User: How can a nanobody grip a site where a few greasy side chains lie among glutamines, charged groups and exposed loop backbone? The target is 5-carboxymethyl-2-hydroxymuconate Delta-isomerase from Gammaproteobacteria.

Target: MPHCIIEYSKTVELSPSRLVEAVHQAVLETALFDASHIKTRAMAYEHYQLADNSKEFIHVTVRLHSGRTIQQKQQLTAMILQSLENLSLTKITITVEAVDIDSNSYAKLVIV

Starting nanobody: QVQLQESGGGLVQPGGSLRLSCAASGFTFSDYTMSWVRQAPGEGREWVSDIMGRRGMTFYADSVKGRFTIARDNVKNTLYLLMDSLKSDDTAVYYCARVEIGVDTDQDNPFDHWGQGTQVTVSS

Structure prediction before any mutation:
């Protein structure tokens, strides 16, 4: 952990690799996680509906081990939001959430 | 060994100012987010402020916004808390704490090291 999952509207005027890097670097800069543990990925949506004046969306879910304070999770989401704001996108809704996993049922294997 | 040593506490009148310091050693200070946490008599610990090591981004509890300023000197490995417009409600032991860089196998701790604390007393 963490797993940083980016969902976005396919038509957003931003390269997916820039989007992934912006989120990944923001999560690293929080100093909440070892760099070798951060996993960041993006998936584009072709079909969606938004209820506001936005034409585009980006939603980021950070799944992390439980035990962080609310302040640390707020700082995590704020860092990601600021990094995406710095991309100077327009007519877009950007949302970020932190989700605690059940650390007692988590499993990991690294095959080299 | 990680060491955190607070100083600069004392007795001050309401409306007064203090600067707390926390000397850090035994780790790469600039790699860590650092926190101030306070504890009033008979109460739980209250988070006050954070400062990140890389970008120096700062965060404050609503109760101290506009009155307190967190800063760090990564050359001197020192964390600061500048407290202005002090109120009686600010009376507490103030702790310097290091935010844990998480271990990927267990529940994370929010803080992995604490200083001994420095007393701040705001009284007329």
């Amino acid at each position: 952990m963490p797993h940083c999952i980016i969902e976005y509207s396919k038509t957003v005027e931003l390269s997916p690799s820039r989007l992934v890097e912006a989120v990944h670097q923001a999560v690293l800069e929080t100093a909440l996680f070892d760099a070798s543990h951060i996993k960041t990925r993006a998936m584009a949506y072709e079909h969606y509906q938004l209820a506001d004046n936005s034409k585009e969306f980006i939603h980021v879910t950070v799944r992390l081990h439980s035990g962080r304070t609310i302040q640390q999770k707020q700082q995590l989401t704020a860092m990601i939001l600021q990094s995406l704001e710095n991309l100077s996108l327009t007519k877009i809704t950007i949302t970020v959430e932190a989700v605690d996993i059940d650390s007692n049922s988590y499993a990991k294997l690294v095959i080299v | 060994q990680v060491q955190l040593q607070e100083s600069g506490g004392g007795l001050v009148q309401p409306g007064g100012s203090l600067r707390l310091s926390c000397a850090a050693s035994g780790f790469t200070f600039s790699d860590y987010t650092m926190s101030w946490v306070r504890q009033a008599p008979g109460e739980g610990r209250e988070w006050v402020s954070d400062i990140m090591g890389r970008r120096g981004m700062t965060f404050y509890a609503d109760s101290v916004k506009g009155r307190f300023t967190i800063a760090r000197d990564n050359v001197k490995n020192t964390l600061y808390l500048l407290m202005d417009s002090l109120k009686s409600d600010d009376t507490a032991v103030y702790y310097c704490a290091r935010v844990e860089i998480g271990v990927d196998t267990d529940q994370d701790n929010p803080f992995d090291h604490w200083g001994q604390g420095t007393q701040v007393t705001v009284s007329s």

Expert: It must cover the nonpolar surface while giving partners to the polar groups it buries. Every structure and outcome here is a computed prediction, not a measurement. Each mutant is compared with the reference, the best design so far. Numbering is sequential along each chain, and residues are the binder's unless marked as the target's.

User: Asp106 in CDR3 grazes target His65 and Ser103. Would binding be better or worse with glutamate in its place?

Expert: Neither, it is predicted to be similar. Glu106 has no steady partner, and Gln107 and Asp108 lose some contacts, apparently at little cost.

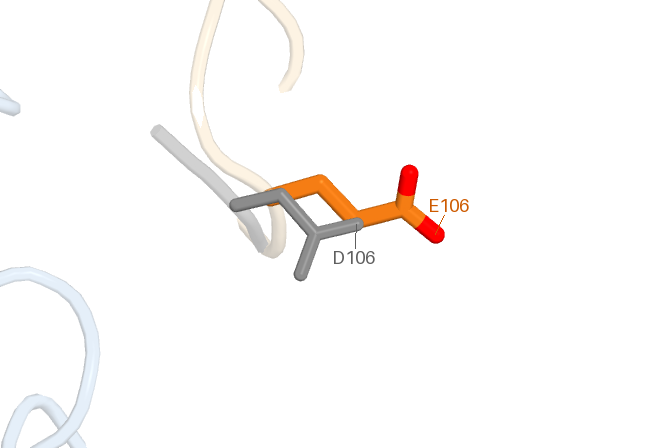
Glutamate (orange) in place of Asp106 (gray), with no target residue (blue in close-ups) near enough to draw. Only one of the repeated predictions is pictured each time, with dashes for its possible hydrogen bonds; the discussion ignores those that don't recur across predictions.

User: Phe59 in CDR2 rests against target Gln75, on a helix. Does asparagine in its place strengthen predicted binding?

Expert: No, it appears far weaker. No reliable pose emerges, perhaps because a small polar amide cannot replace the ring's broad surface.

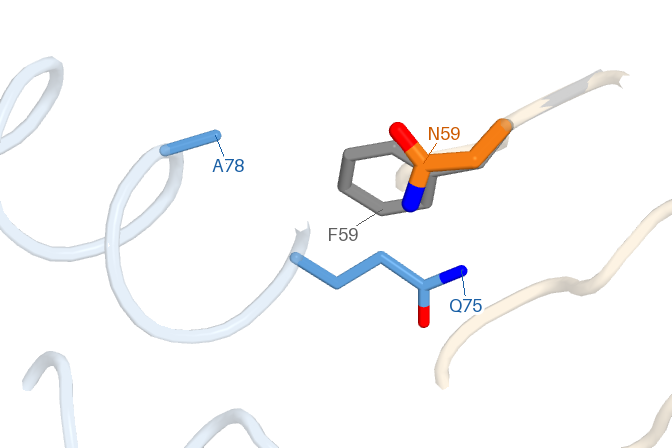
Asparagine in place of Phe59, overlaid on the reference pose, with target Gln75 and Ala78.

User: Consider glutamine in place of Pro110, which touches target Thr69 and hydrogen-bonds through its backbone to target Gln72. Does it raise, lower or preserve binding?

Expert: It lowers predicted binding. Both contacts persist, and Gln110 and Asn109 engage target Arg68, so the cost may lie in losing proline's rigidity.

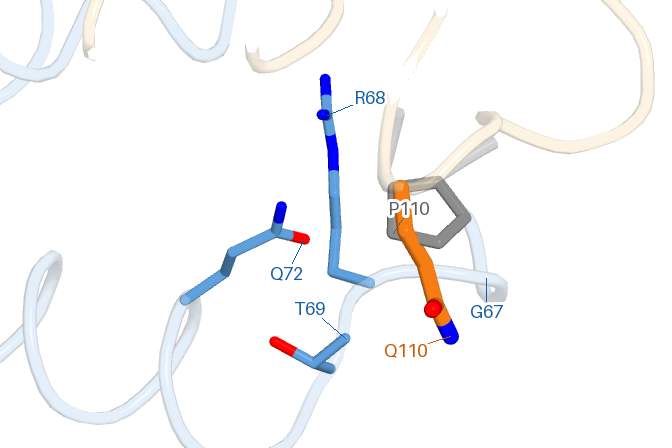
Glutamine in place of Pro110, with target Gly67, Arg68, Thr69 and Gln72.

User: Is leucine in place of Phe59, the ring against target Gln75, an improvement?

Expert: No, it is a large predicted step backward, with no trustworthy pose. Hydrophobicity alone seems insufficient here.

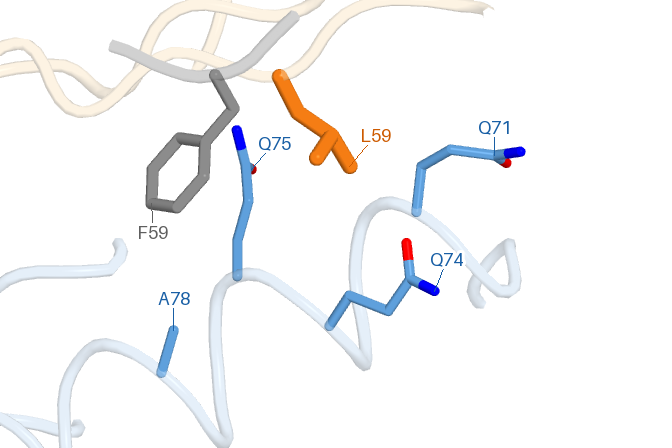
Leucine in place of Phe59, with target Gln71, Gln74, Gln75 and Ala78.

User: Glu100's backbone hydrogen-bonds to target Arg68. Does lysine in its place disrupt association?

Expert: Yes, predicted association is severely disrupted, and the pose is uncertain. A positive charge near that arginine may be repelled.

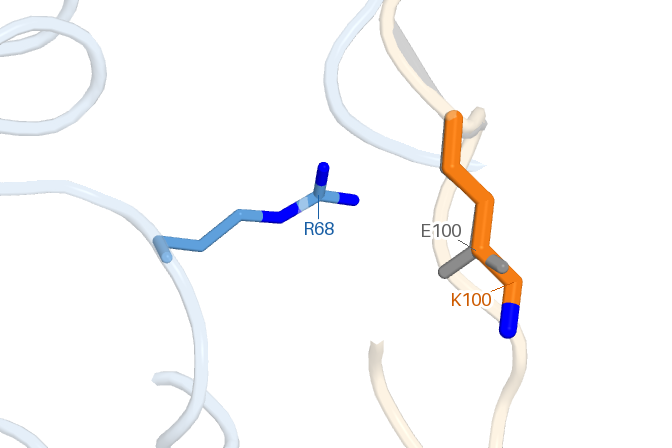
Lysine in place of Glu100, with target Arg68.

User: Asn109 brushes target Gly67 and Arg68. Up, down or flat: binding with tryptophan in its place?

Expert: Far down, in the prediction. There is no convincing pose; the indole may be too bulky beside this target loop.

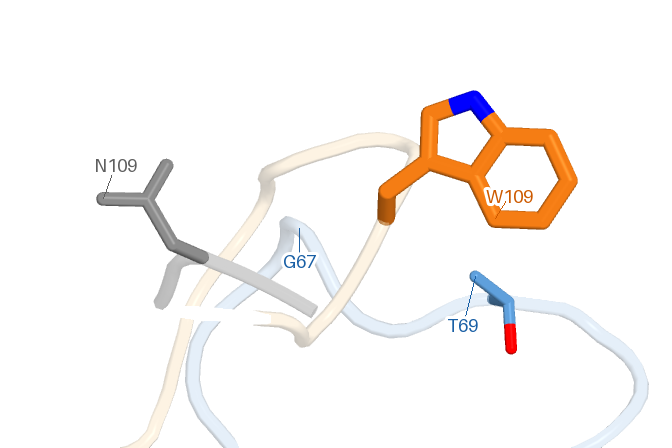
Tryptophan in place of Asn109, overlaid on the reference pose, with target Gly67 and Thr69.

User: Val99 lightly touches target Leu32, Arg68 and Gln72. Better or worse with alanine in its place?

Expert: Predicted binding is far worse, without a dependable pose. Such light contacts hardly explain that; valine may brace CDR3.

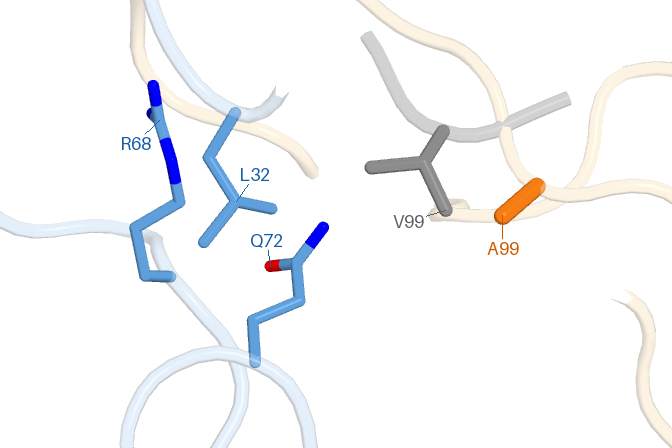
Alanine in place of Val99, with target Leu32, Arg68 and Gln72.

User: Phe111 grazes target Gln72. Is the mutant with tyrosine in its place predicted to bind more strongly?

Expert: Yes, and it becomes the reference. Tyr111 still only grazes that glutamine. Its hydroxyl may suit the polar surroundings, but no new bond appears.

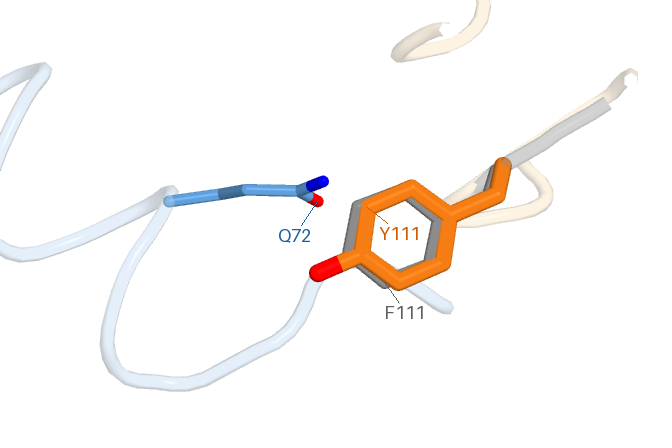
Tyrosine in place of Phe111, with target Gln72.

User: Consider serine in place of Asp50, which lies against target Gln75 and hydrogen-bonds to it. What happens to binding?

Expert: It is predicted to fall sharply, leaving the pose unresolved. Serine is probably too short to keep that bond.

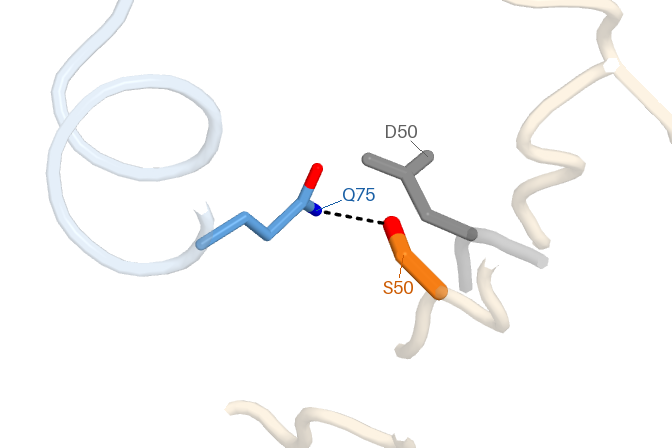
Serine in place of Asp50, with target Gln75.

User: Val103 skims target His37 and His65. Does histidine in its place improve on the reference?

Expert: Yes, it is a predicted improvement and is carried forward. His103 only skims those residues and target Met1, but Asp104 gains a backbone-to-backbone hydrogen bond with that methionine, suggesting a better-seated loop.

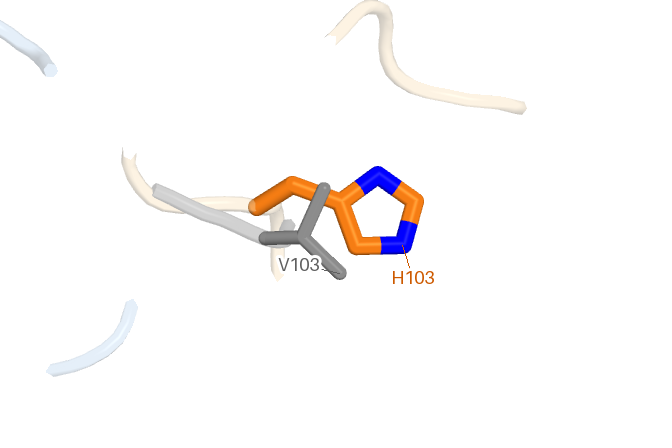
Histidine in place of Val103, with no target residue near enough to draw.

User: Thr33 in CDR1 hydrogen-bonds to the backbone of target Thr30. Does alanine in its place disrupt association?

Expert: No, predicted association is promoted, and the edit is kept. The bond goes, but Met52 gains packing against target Leu32 and Gln75. The smaller residue may let CDR2 settle closer.

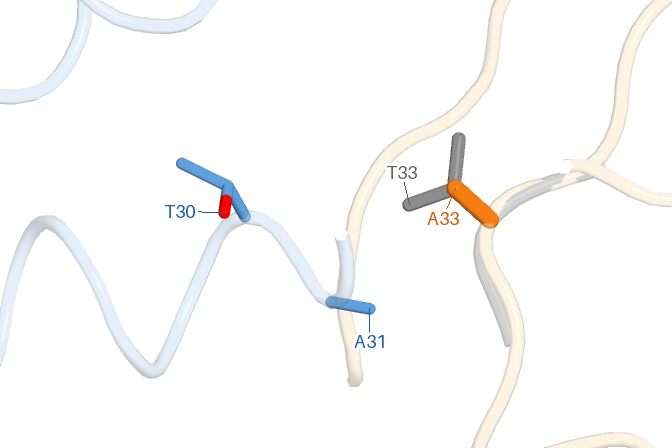
Alanine in place of Thr33, with target Thr30 and Ala31.

User: Gly102 shares a backbone hydrogen bond with target Leu32. Up, down or flat with asparagine in its place?

Expert: Down, as modelled. Asn102 keeps that bond, adds one to target Asp34 and touches target Phe33, but Asp104 rearranges its hydrogen bonds and loses packing against target Lys108. Glycine probably permits a more favorable loop shape.

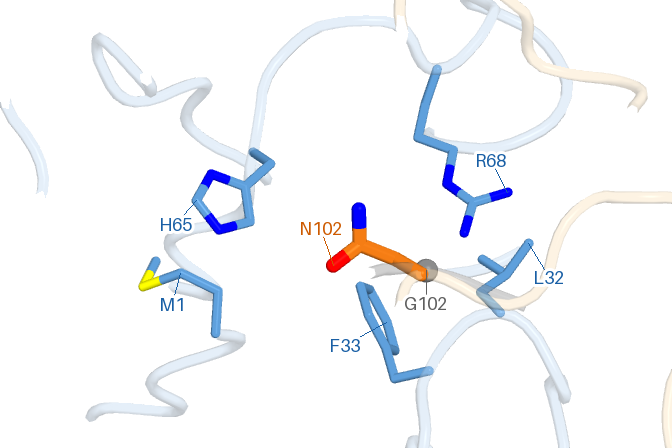
Asparagine in place of Gly102, with target Met1, Leu32, Phe33, His65 and Arg68.

User: Tyr32 just reaches target Ala31. Better or worse with asparagine in its place?

Expert: Neither, binding is expected to be similar. The contact stays marginal, so this ring seems dispensable.

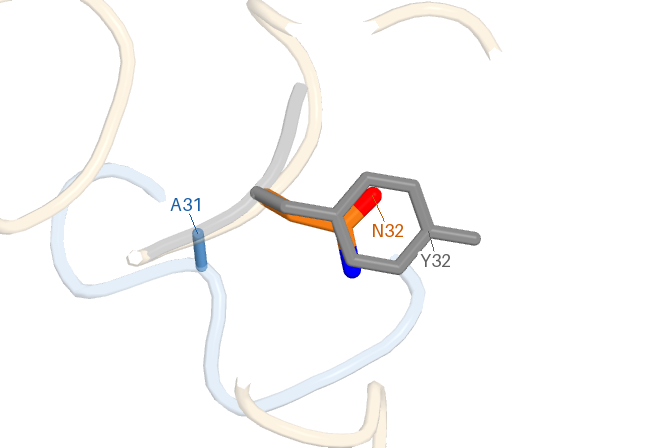
Asparagine in place of Tyr32, with target Ala31.

User: Phe59 now lies across target Gln75, Ala78 and Met79. Does tyrosine in its place strengthen predicted binding?

Expert: No, it appears weaker. Tyr59 packs only against target Gln75; its hydroxyl may suit the nonpolar patch poorly.

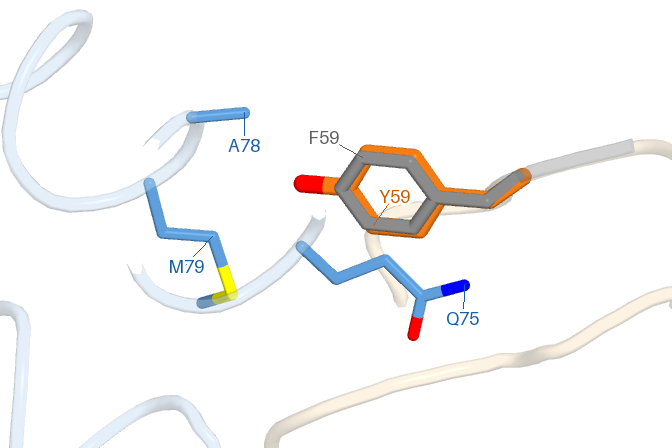
Tyrosine in place of Phe59, with target Gln75, Ala78 and Met79.

User: Consider isoleucine in place of Asn109, which brushes target Gly67 and Arg68. Does it raise, lower or preserve binding?

Expert: It preserves predicted binding. Those light contacts remain, and Asp104 adds a hydrogen bond to target Met1's backbone. Tryptophan's problem therefore looks more like size than hydrophobicity.

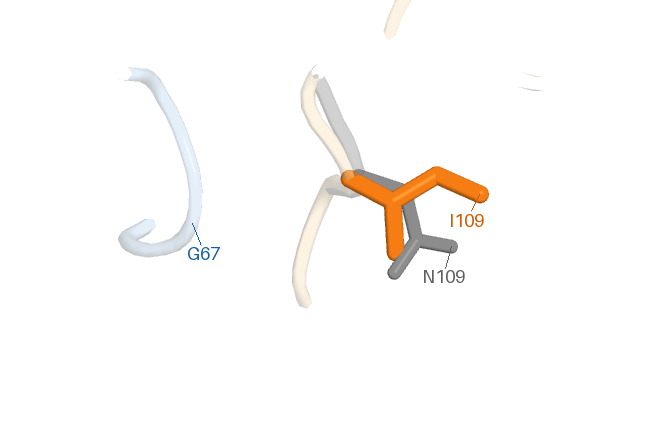
Isoleucine in place of Asn109, with target Gly67.

User: Is glutamate in place of Phe59, which covers target Gln75, Ala78 and Met79, an improvement?

Expert: No, it is a large predicted step backward. Glu59 retains only target Gln75, Asp50 loses its hold on that glutamine, and Met52 leaves target Met79. A second carboxylate near Asp50 may unsettle the whole patch.

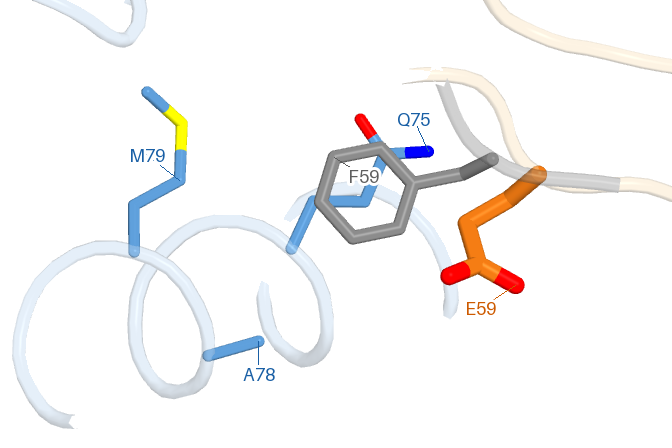
Glutamate in place of Phe59, with target Gln75, Ala78 and Met79.

User: Asp104 forms a salt bridge with target Lys108, touches target His37 and bonds through its backbone to target Met1 and His65. Does serine in its place disrupt association?

Expert: Yes, severely, in the prediction. Ser104 merely grazes target Ser66. Thr105, Asp106 and Asp108 lose contacts, though Gly102, His103 and Gln107 gain some. The salt bridge probably anchors this stretch.

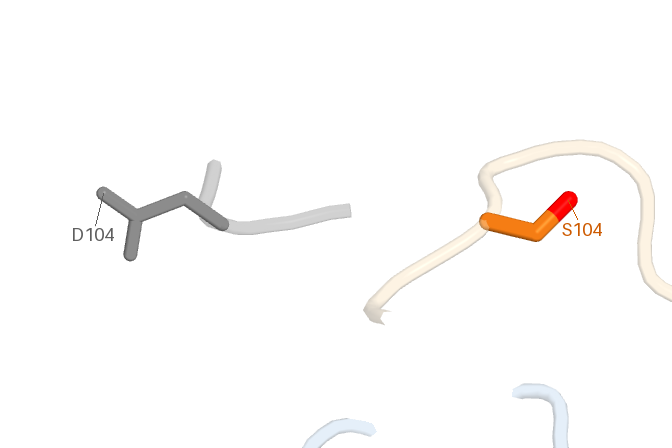
Serine in place of Asp104, with the reference overlaid on the new pose and no target residue near enough to draw.

User: Arg54 has no steady target contact. Up, down or flat with lysine in its place?

Expert: Flat, as computed. Lys54's backbone hydrogen-bonds to target Glu29, perhaps too near solvent to matter.

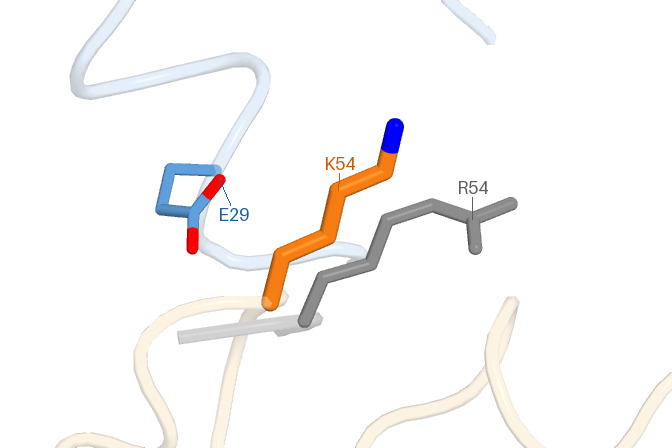
Lysine in place of Arg54, with target Glu29.

User: Arg55 leans on target Glu29. Better or worse with isoleucine in its place?

Expert: Neither, predicted binding is similar. Ile55 keeps the contact, so the charge seems unnecessary.

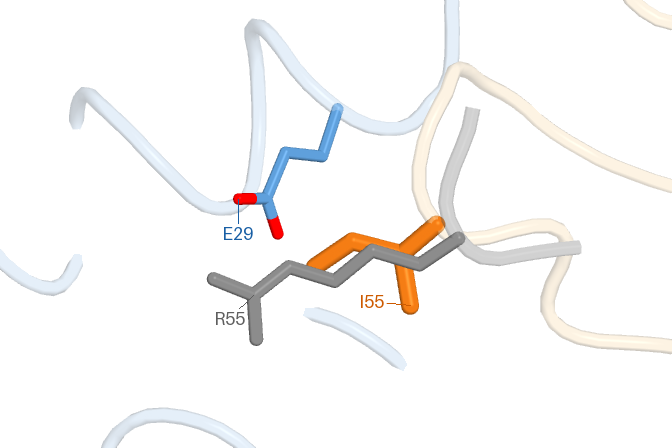
Isoleucine in place of Arg55, with target Glu29.

User: Which design ranks best overall?

Expert: The one with tyrosine in place of Phe111, histidine in place of Val103 and alanine in place of Thr33. It ranks far above the start, with a confidently predicted interface.

Final sequence: QVQLQESGGGLVQPGGSLRLSCAASGFTFSDYAMSWVRQAPGEGREWVSDIMGRRGMTFYADSVKGRFTIARDNVKNTLYLLMDSLKSDDTAVYYCARVEIGHDTDQDNPYDHWGQGTQVTVSS

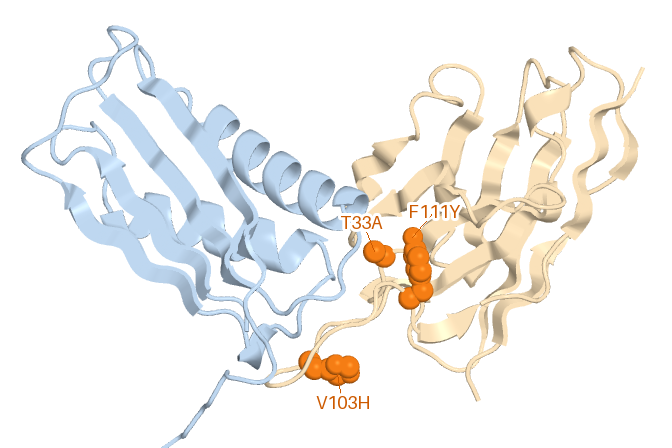
The final complex, with the target pale blue, the binder pale orange and the side chains that differ from the start as orange spheres.

User: What does this target want from a binder?

Expert: The predictions favor nonpolar cover over the target helix bearing Gln75, Ala78 and Met79, supplied by Met52, Met57 and Phe59, with Asp50 hydrogen-bonding to that glutamine. Phenylalanine outranks every alternative tried at 59.

Along the target's loops, they favor CDR3 backbone hydrogen bonds and acidic side chains: Asp104 facing target Lys108, and Glu100 and Asp108 near target Arg68. Val99, Gly102 and Pro110 probably maintain CDR3's shape. Small Ala33 and the polar aromatics His103 and Tyr111 are preferred despite little direct contact, while binder positions 32, 54, 55 and 106 tolerate the edits tried.

On the binder, the predictions argue against positive charge at 100, great bulk at 109, trimming Val99, or trading the aspartates at 50 and 104 for serine.